Side-chain substitutions in a minibinder against a Campylobacter DUF177 domain protein

The target was a DUF177 domain protein from Campylobacter, with the sequence: MKIRFDRLSAIPINFESSIDEVKFSGNIKKFSLNLAKCDGYLTGKLDHICDSCGADIVLNLNEELNLYLSDGIYKDKDDELSNTIEFYNGQIDTDEILISELEAYKSDYFYCDKCKILKGE

The starting design was a minibinder of 68 residues: NKIIEKKNVKAREKKGKRILNIILELKNGKEIKVIIVFDKKKMSKKEQLIFLKFIKLREKYKIKRKLQ

Modelled complex:
């Protein structure tokens, strides 16, 4: 879903993006002159592999997402990176946010039920 | 297709992860978007060097864009 930054106001607008069985939904509002605030959820089902034994598993996503969207280059403070995604040409693309957040989620370790028991949790 | 120029690199941090969003432009005008994720606590030395290389590239890219 593509959203024009210059049409945002303090009143949040709803958005929805999906890829396969994964949905990214929530709202976007103007936060400052060059920033929008995005609050939403990453939900649905993701095919994956157990990181211990290699068994096929399905991950059930229910992740809250809170991030800033910067109109162009965002100047982070010294030595600290914020959770800010840059967009260009005045256009926010929620499909690109979904892809980035999904890759970040996939970077964790996931285990099937049998392997969870063996980890002695 | 060969990469020409106009690399756009943005690093962000979220709950102990460092995420690089990289945009490469191909010769035919198409863009490739690359996402690299690091676990901040478990970064290898090689991964730390890769991350620092992209941070330096971003600073170089920021200066170039200011001149436009």
């Amino acid at each position: 879903m593509k959203i024009r930054f210059d049409r945002l106001s303090a009143i949040p607008i709803n958005f929805e993006s999906s890829i396969d069985e994964v949905k990214f939904s929530g709202n976007i509002k103007k936060f400052s002159l060059n920033l929008a605030k995005c609050d939403g959820y990453l939900t649905g089902k993701l095919d994956h592999i157990c990181d211990s034994c290699g068994a096929d598993i399905v991950l059930n996503l229910n992740e809250e997402l809170n991030l800033y969207l910067s109109d162009g280059i965002y100047k982070d403070k010294d030595d600290e990176l914020s959770n800010t995604i840059e967009f260009y040409n005045g256009q926010i693309d929620t499909d690109e946010i979904l892809i980035s957040e999904l890759e970040a989620y996939k970077s964790d370790y996931f285990y099937c039920d049998k392997c969870k028991i063996l980890k002695g949790e | 297709n060969k990469i020409i120029e106009k690399k756009n690199v943005k690093a962000r941090e979220k709950k102990g992860k460092r995420i690089l969003n990289i945009i490469l432009e191909l010769k035919n005008g198409k863009e490739i978007k690359v996402i690299i994720v690091f676990d901040k606590k478990k970064m290898s030395k090689k991964e730390q060097l890769i991350f620092l290389k992209f941070i330096k590239l971003r600073e170089k890219y920021k200066i170039k864009r200011k001149l436009q």

Every structure here, and every verdict on whether a substitution strengthened binding, weakened it or left it alone, came from computation rather than measurement.

The first design carried E13Q, in the binder's second strand, and was expected to hurt binding. Glutamine kept the length of glutamate while removing its charge. Neither this design nor the start could be placed reliably on the target, so contacts offered no explanation. The start remained the working design, the one on which further substitutions were made.

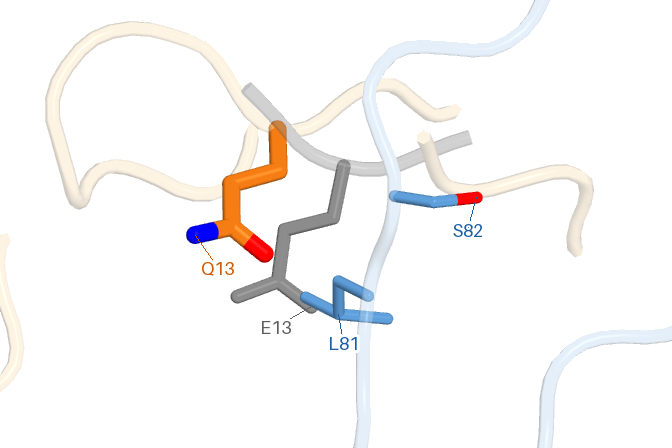
E13Q is shown with the old side chain in gray, the new one in orange, and target residues L81 and S82 in blue. In every panel, a dashed line is a polar contact in that particular model; the discussion ignores those that don't recur across predictions.

N21S in the third strand and V37S in the fourth were together expected to hurt. Both shortened a side chain, and the second gave up a branched, hydrophobic residue of the kind that suits strands. The binding arrangement stayed uncertain, and the pair was dropped.

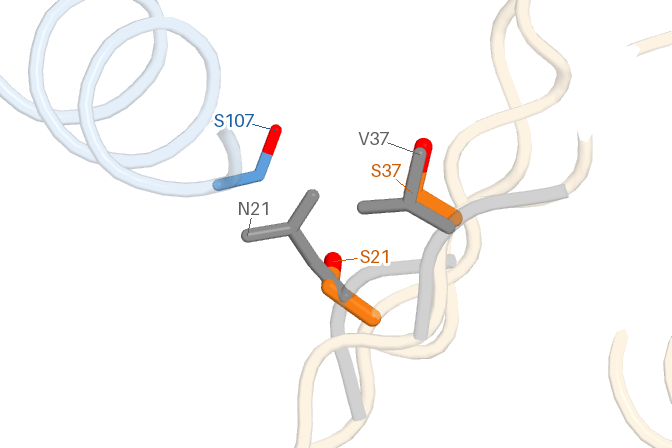
V37S and N21S are shown with target S107, the old binder overlaid on the new pose.

Combining K10L in the second strand with V37A in the fourth was expected to hurt as well. One removed a positive charge and the other trimmed a hydrophobic side chain to a methyl group. With no dependable model of the complex, the cause was unclear, and neither was kept.

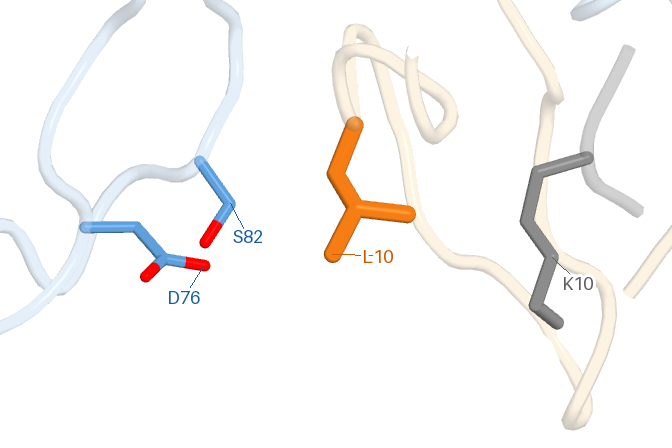
K10L is shown with target D76 and S82, the old binder overlaid on the new pose.

The next design paired K10R with K17H, in the third strand, and the prediction was that it would hurt. Arginine preserved the positive charge, whereas histidine is mostly uncharged at neutral pH. Again there were no trustworthy contacts to compare, and the working design stood.

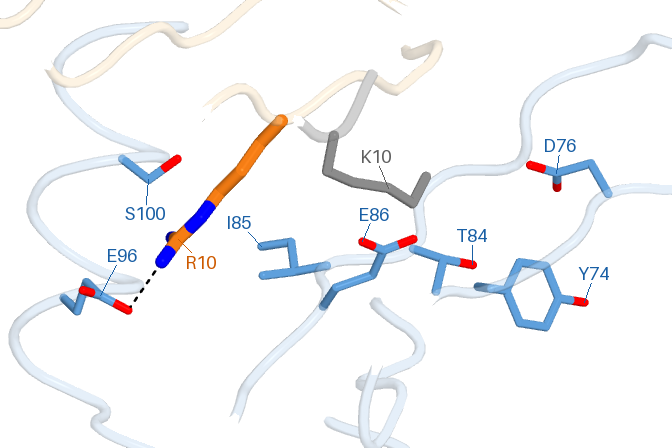
K10R is shown among target Y74, D76, T84, I85, E86, E96 and S100.

R12D in the second strand, made with K62G in the binder's helix, was expected to hurt. Aspartate reversed a charge, and glycine generally destabilizes helices. Either could have mattered, but the unresolved complex gave no way to tell, and both were discarded.

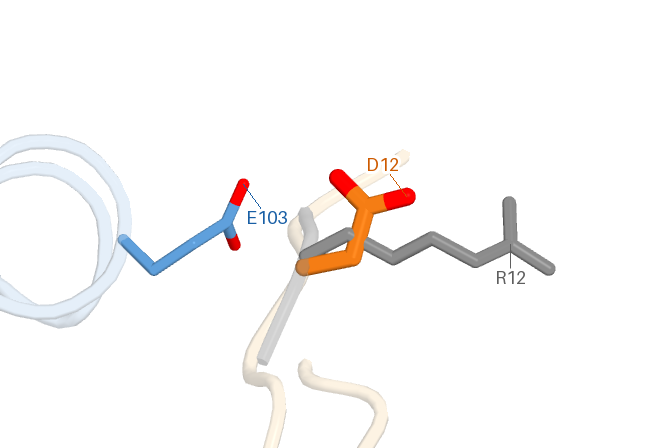
R12D is shown with target E103, the old binder overlaid on the new pose.

On its own, E13T was expected to hurt. Threonine usually suits a strand, yet like glutamine it fared worse than glutamate. This suggested some value in the negative charge at binder position 13, although no reliable structure supported that inference. The glutamate stayed.

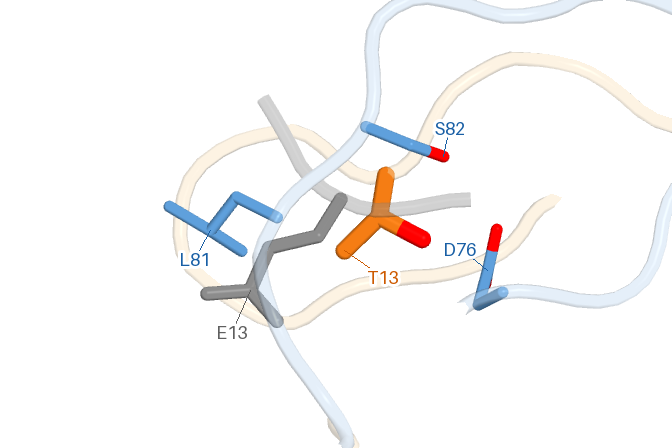
E13T is shown beside target D76, L81 and S82.

A design with V37L in the fourth strand and R65P in the helix was expected to hurt. Leucine added bulk, while proline removed both a charge and the backbone NH that a helix uses for hydrogen bonding. The binder's placement remained doubtful, and the pair was set aside.

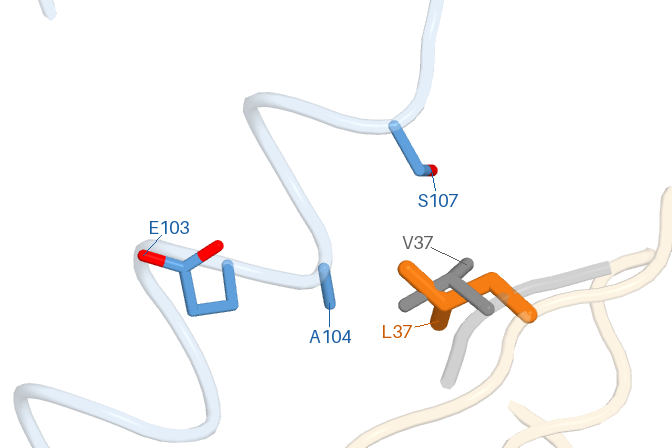
V37L is shown beside target E103, A104 and S107.

R12V and N21S, on the second and third strands, were jointly expected to hurt. Both positions lost reach for polar interactions, but neither substitution had been tested alone, and no credible interface emerged. The start was still the working design.

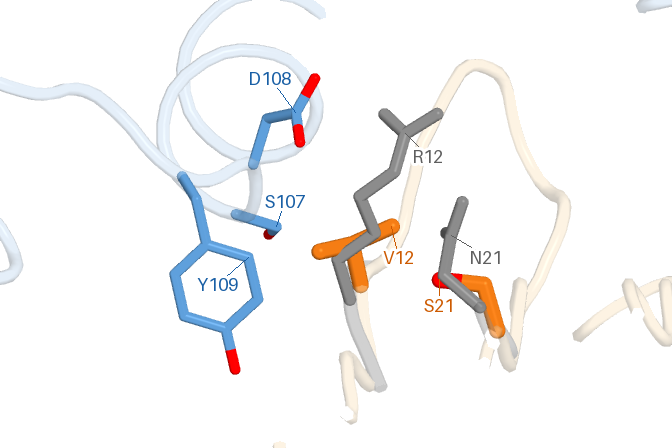
R12V and N21S are shown with target S107, D108 and Y109, the old binder overlaid on the new pose.

K62E, a charge reversal in the helix, was expected to help. The binder could now be placed on the target with confidence, and its E62 lay at the edge of the interface, grazing target I73 and K75. A glutamate plausibly suited the neighborhood of target K75 better than another lysine did, though such light contact explained the gain only in part. This became the working design.

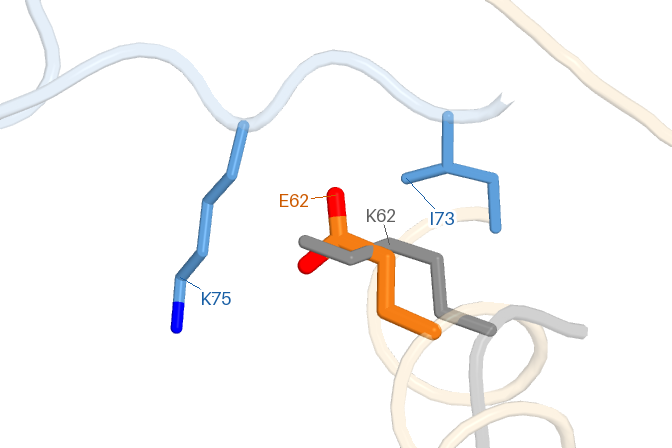
K62E is shown beside target I73 and K75.

I22T in the third strand came with Y61H in the helix, a combination expected to hurt. Binder Y61 had rested against target I73, while binder I22 had made no consistent contact with the target. After the substitutions, the complex was uncertain again. The smaller, more polar histidine may have covered the target's isoleucine poorly, or threonine may have weakened the binder's own fold. Neither was retained.

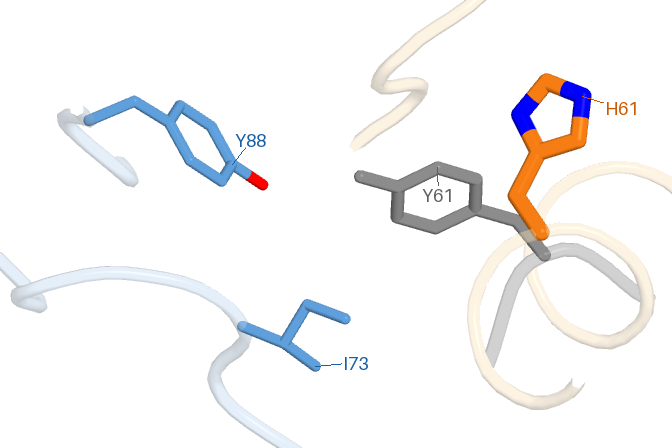
Y61H is shown beside target I73 and Y88.

V9P in a loop and R18I in the third strand were expected to help greatly. Binder position 9 had no lasting target contact as either valine or proline, and position 18 went from none to a light brush with target L81. Elsewhere, binder E62 settled against target I73, while hydrogen bonds from binder N8, N21 and R58 to target Y88, S100 and the Y74 backbone, respectively, disappeared. These contacts did not account for so large a gain. Proline may have stiffened the loop, or isoleucine may have steadied the strand. Both entered the working design.

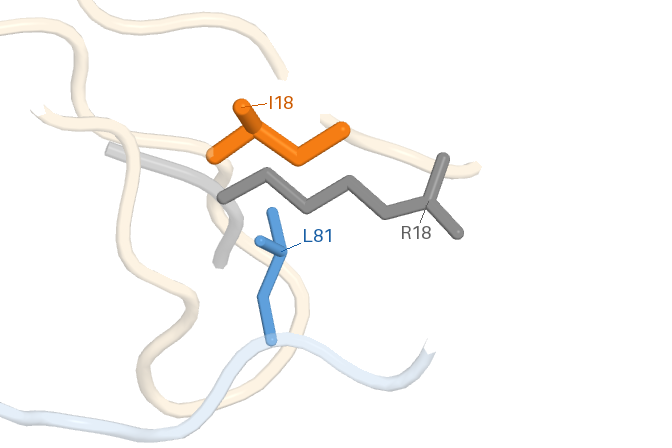
R18I is shown beside target L81.

The loop substitution N8L was expected to hurt. Asparagine had lain against target Y88, which leucine only skimmed despite being more hydrophobic. Binder K10 found new contacts with target Y74, D76 and S82, but binder E13 lost its backbone hydrogen bond with target S82, and binder R58 and Y61 came away from target I73. The leucine seemed to shift the binder as a whole, and it was not kept.

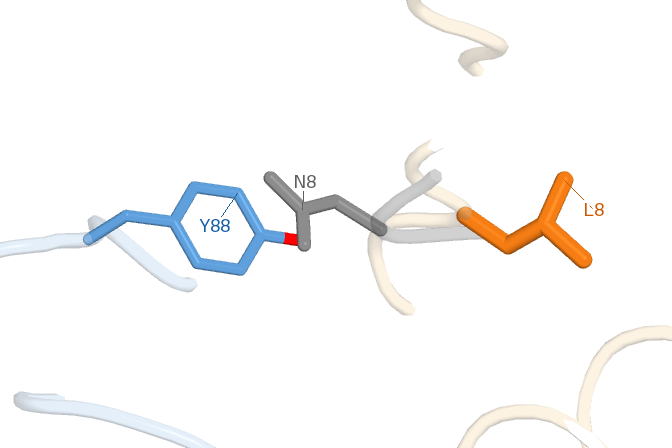
N8L is shown beside target Y88.

In the fourth strand, K33L was expected to help. Lysine had contacted target E96 and formed a salt bridge with it. Leucine gave up the bridge but stayed against E96 and also reached I99 in the same target helix. Hydrogen bonds appeared from binder K17 to the backbone of target S107 and from binder N21 to target S100. Exposed salt bridges often contribute little because water competes for the charges, so covering a hydrophobic side chain was probably the better trade. K33L was carried forward.

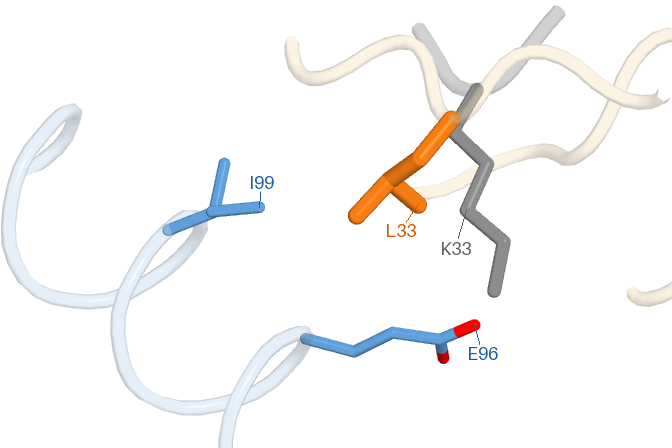
K33L is shown beside target E96 and I99.

A11G, in the second strand, was expected to hurt badly. Alanine had sat against target L81, whereas glycine made only faint contact with target L81 and D76. Binder R12 and N21 gained contacts, but binder N8, K14 and R58 lost their packing against target Y88, N83 and I73, respectively. Removing one methyl group probably cost both hydrophobic contact and strand rigidity. The working design kept its alanine.

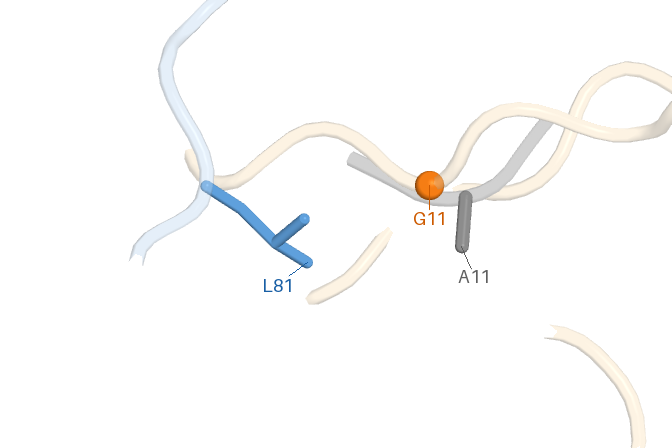
A11G is shown beside target L81.

The helix substitution F51D was also expected to hurt severely. Phenylalanine had leaned on target L81, and aspartate found no stable partner on the target. Binder A11 lost its hold on the same leucine, and gains elsewhere, including a salt bridge from binder K15 to target E63, did not compensate. Together with A11G, this suggested that target L81 needed nonpolar cover from both strand and helix, which a small charged residue could not supply. Phenylalanine stayed.

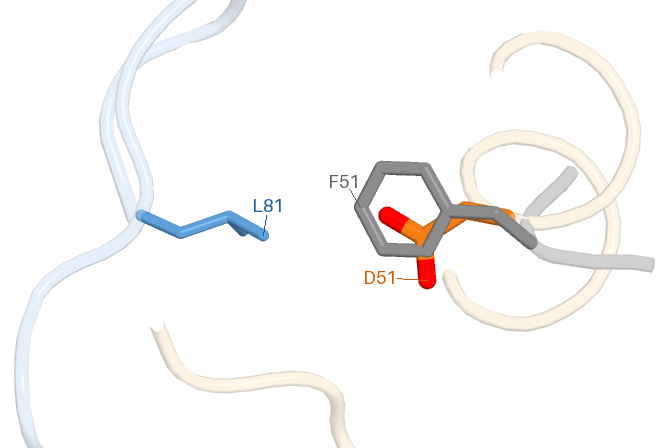
F51D is shown with target L81, the old binder overlaid on the new pose.

With R58L, further along the helix, the expectation was that binding would be hurt a great deal. Arginine had done two jobs, lying against target I73 and forming a salt bridge with target E86. Leucine did neither, presumably lacking both the reach and the charge. The contact between binder A11 and target L81 also went, as did hydrogen bonds from binder K10 and K17 to the target backbone. The substitution was rejected.

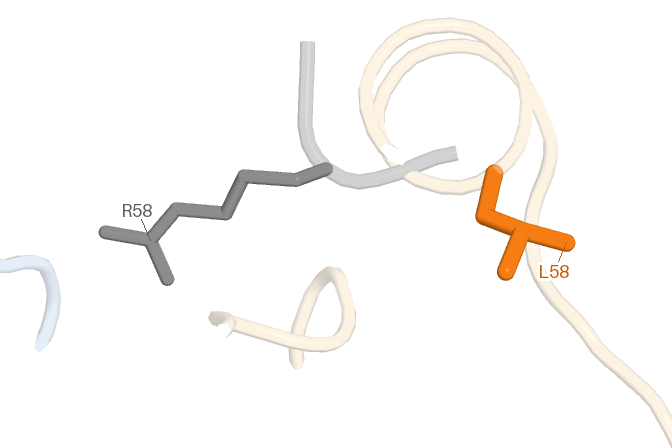
R58L is shown with the old binder overlaid on the new pose and no target residue near enough to draw.

N8E in the loop and I63K in the helix were together expected to help. Glutamate kept the packing against target Y88 and added a hydrogen bond to target N89, despite lying near the like charge of target E96. Binder position 63 had no persistent target contact before or after. Binder K10 left target D76 and T84 to lie against Y88 and form a salt bridge with E96, perhaps easing that repulsion. Binder A11 gained a backbone hydrogen bond to target E86, while binder V37 lost contact with target A104. The credit could not be divided, and both substitutions joined the working design.

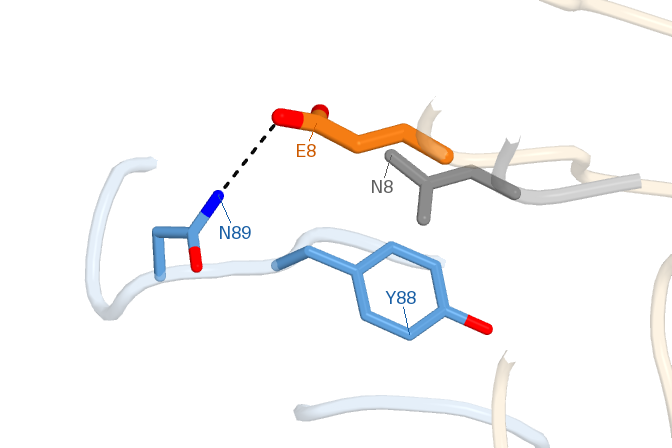
N8E is shown beside target Y88 and N89.

E8M, at the same loop position, was expected to hurt markedly. Methionine only brushed target E86 and Y88, giving up glutamate's firmer packing and its hydrogen bond to target N89. Binder R65 also lost its hydrogen bond to the backbone of target D71. Since leucine and methionine each fared worse than the polar residue they replaced, this site appeared to prefer a side chain capable of hydrogen bonding. Glutamate was retained.

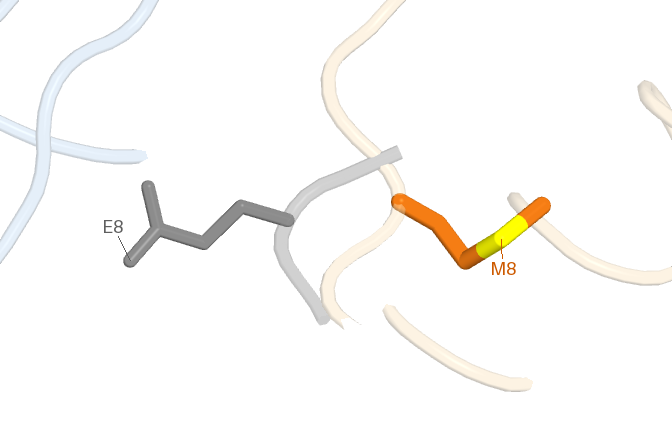
E8M is shown with the old binder overlaid on the new pose and no target residue close enough to include.

The best design overall carried N8E, V9P, R18I, K33L, K62E and I63K. It had a confidently modelled interface and was predicted to bind far better than the start. Its sequence was: NKIIEKKEPKAREKKGKIILNIILELKNGKEILVIIVFDKKKMSKKEQLIFLKFIKLREKYEKKRKLQ

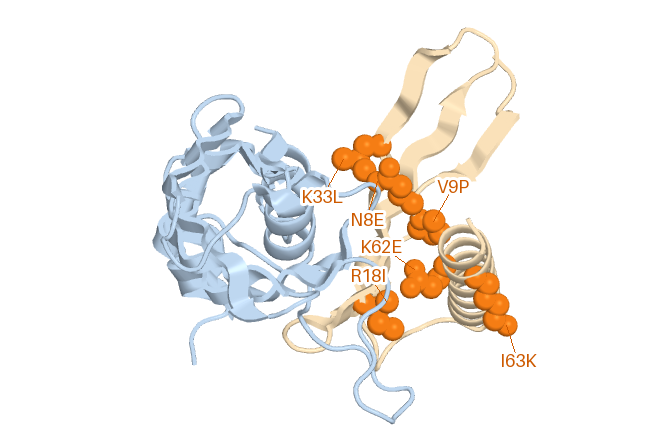
The whole final complex is shown with the target in pale blue, the binder in pale orange, and side chains that differ from the start as orange spheres.

The predictions favored a binder that covered the target's hydrophobic side chains and surrounded them with matched polar contacts. Target L81 called for nonpolar partners, supplied by the binder's small A11 and aromatic F51. Along the target helix from E96 to S107, the binder presented I19, L33, I35 and V37, with leucine preferred over lysine at position 33. Target I73 was met by binder R58 and E62, and target Y88 by binder E8, K10, Y61 and R65.

The target's acidic residues were matched by long, positive side chains: binder K10 paired with target E96, R12 and K14 with target E101, K17 with target D108, R58 with target E86, and R65 with target D71. Of these, only R58 was tested alone. Binder A11 and E13 anchored the second strand through backbone hydrogen bonds, and binder N21 hydrogen-bonded to target E96 and S100. Positive charge was not favored everywhere, since glutamate was the best residue tried at binder positions 8, 13 and 62. Binder P9 and I18 were favored as a pair despite making little contact.

The predictions argued against glycine at binder position 11, aspartate at 51, and hydrophobic replacements at 8 and 58. They favored added hydrophobicity where it extended the packing, as against target I99, and disfavored it where the polar residue it replaced had already packed better.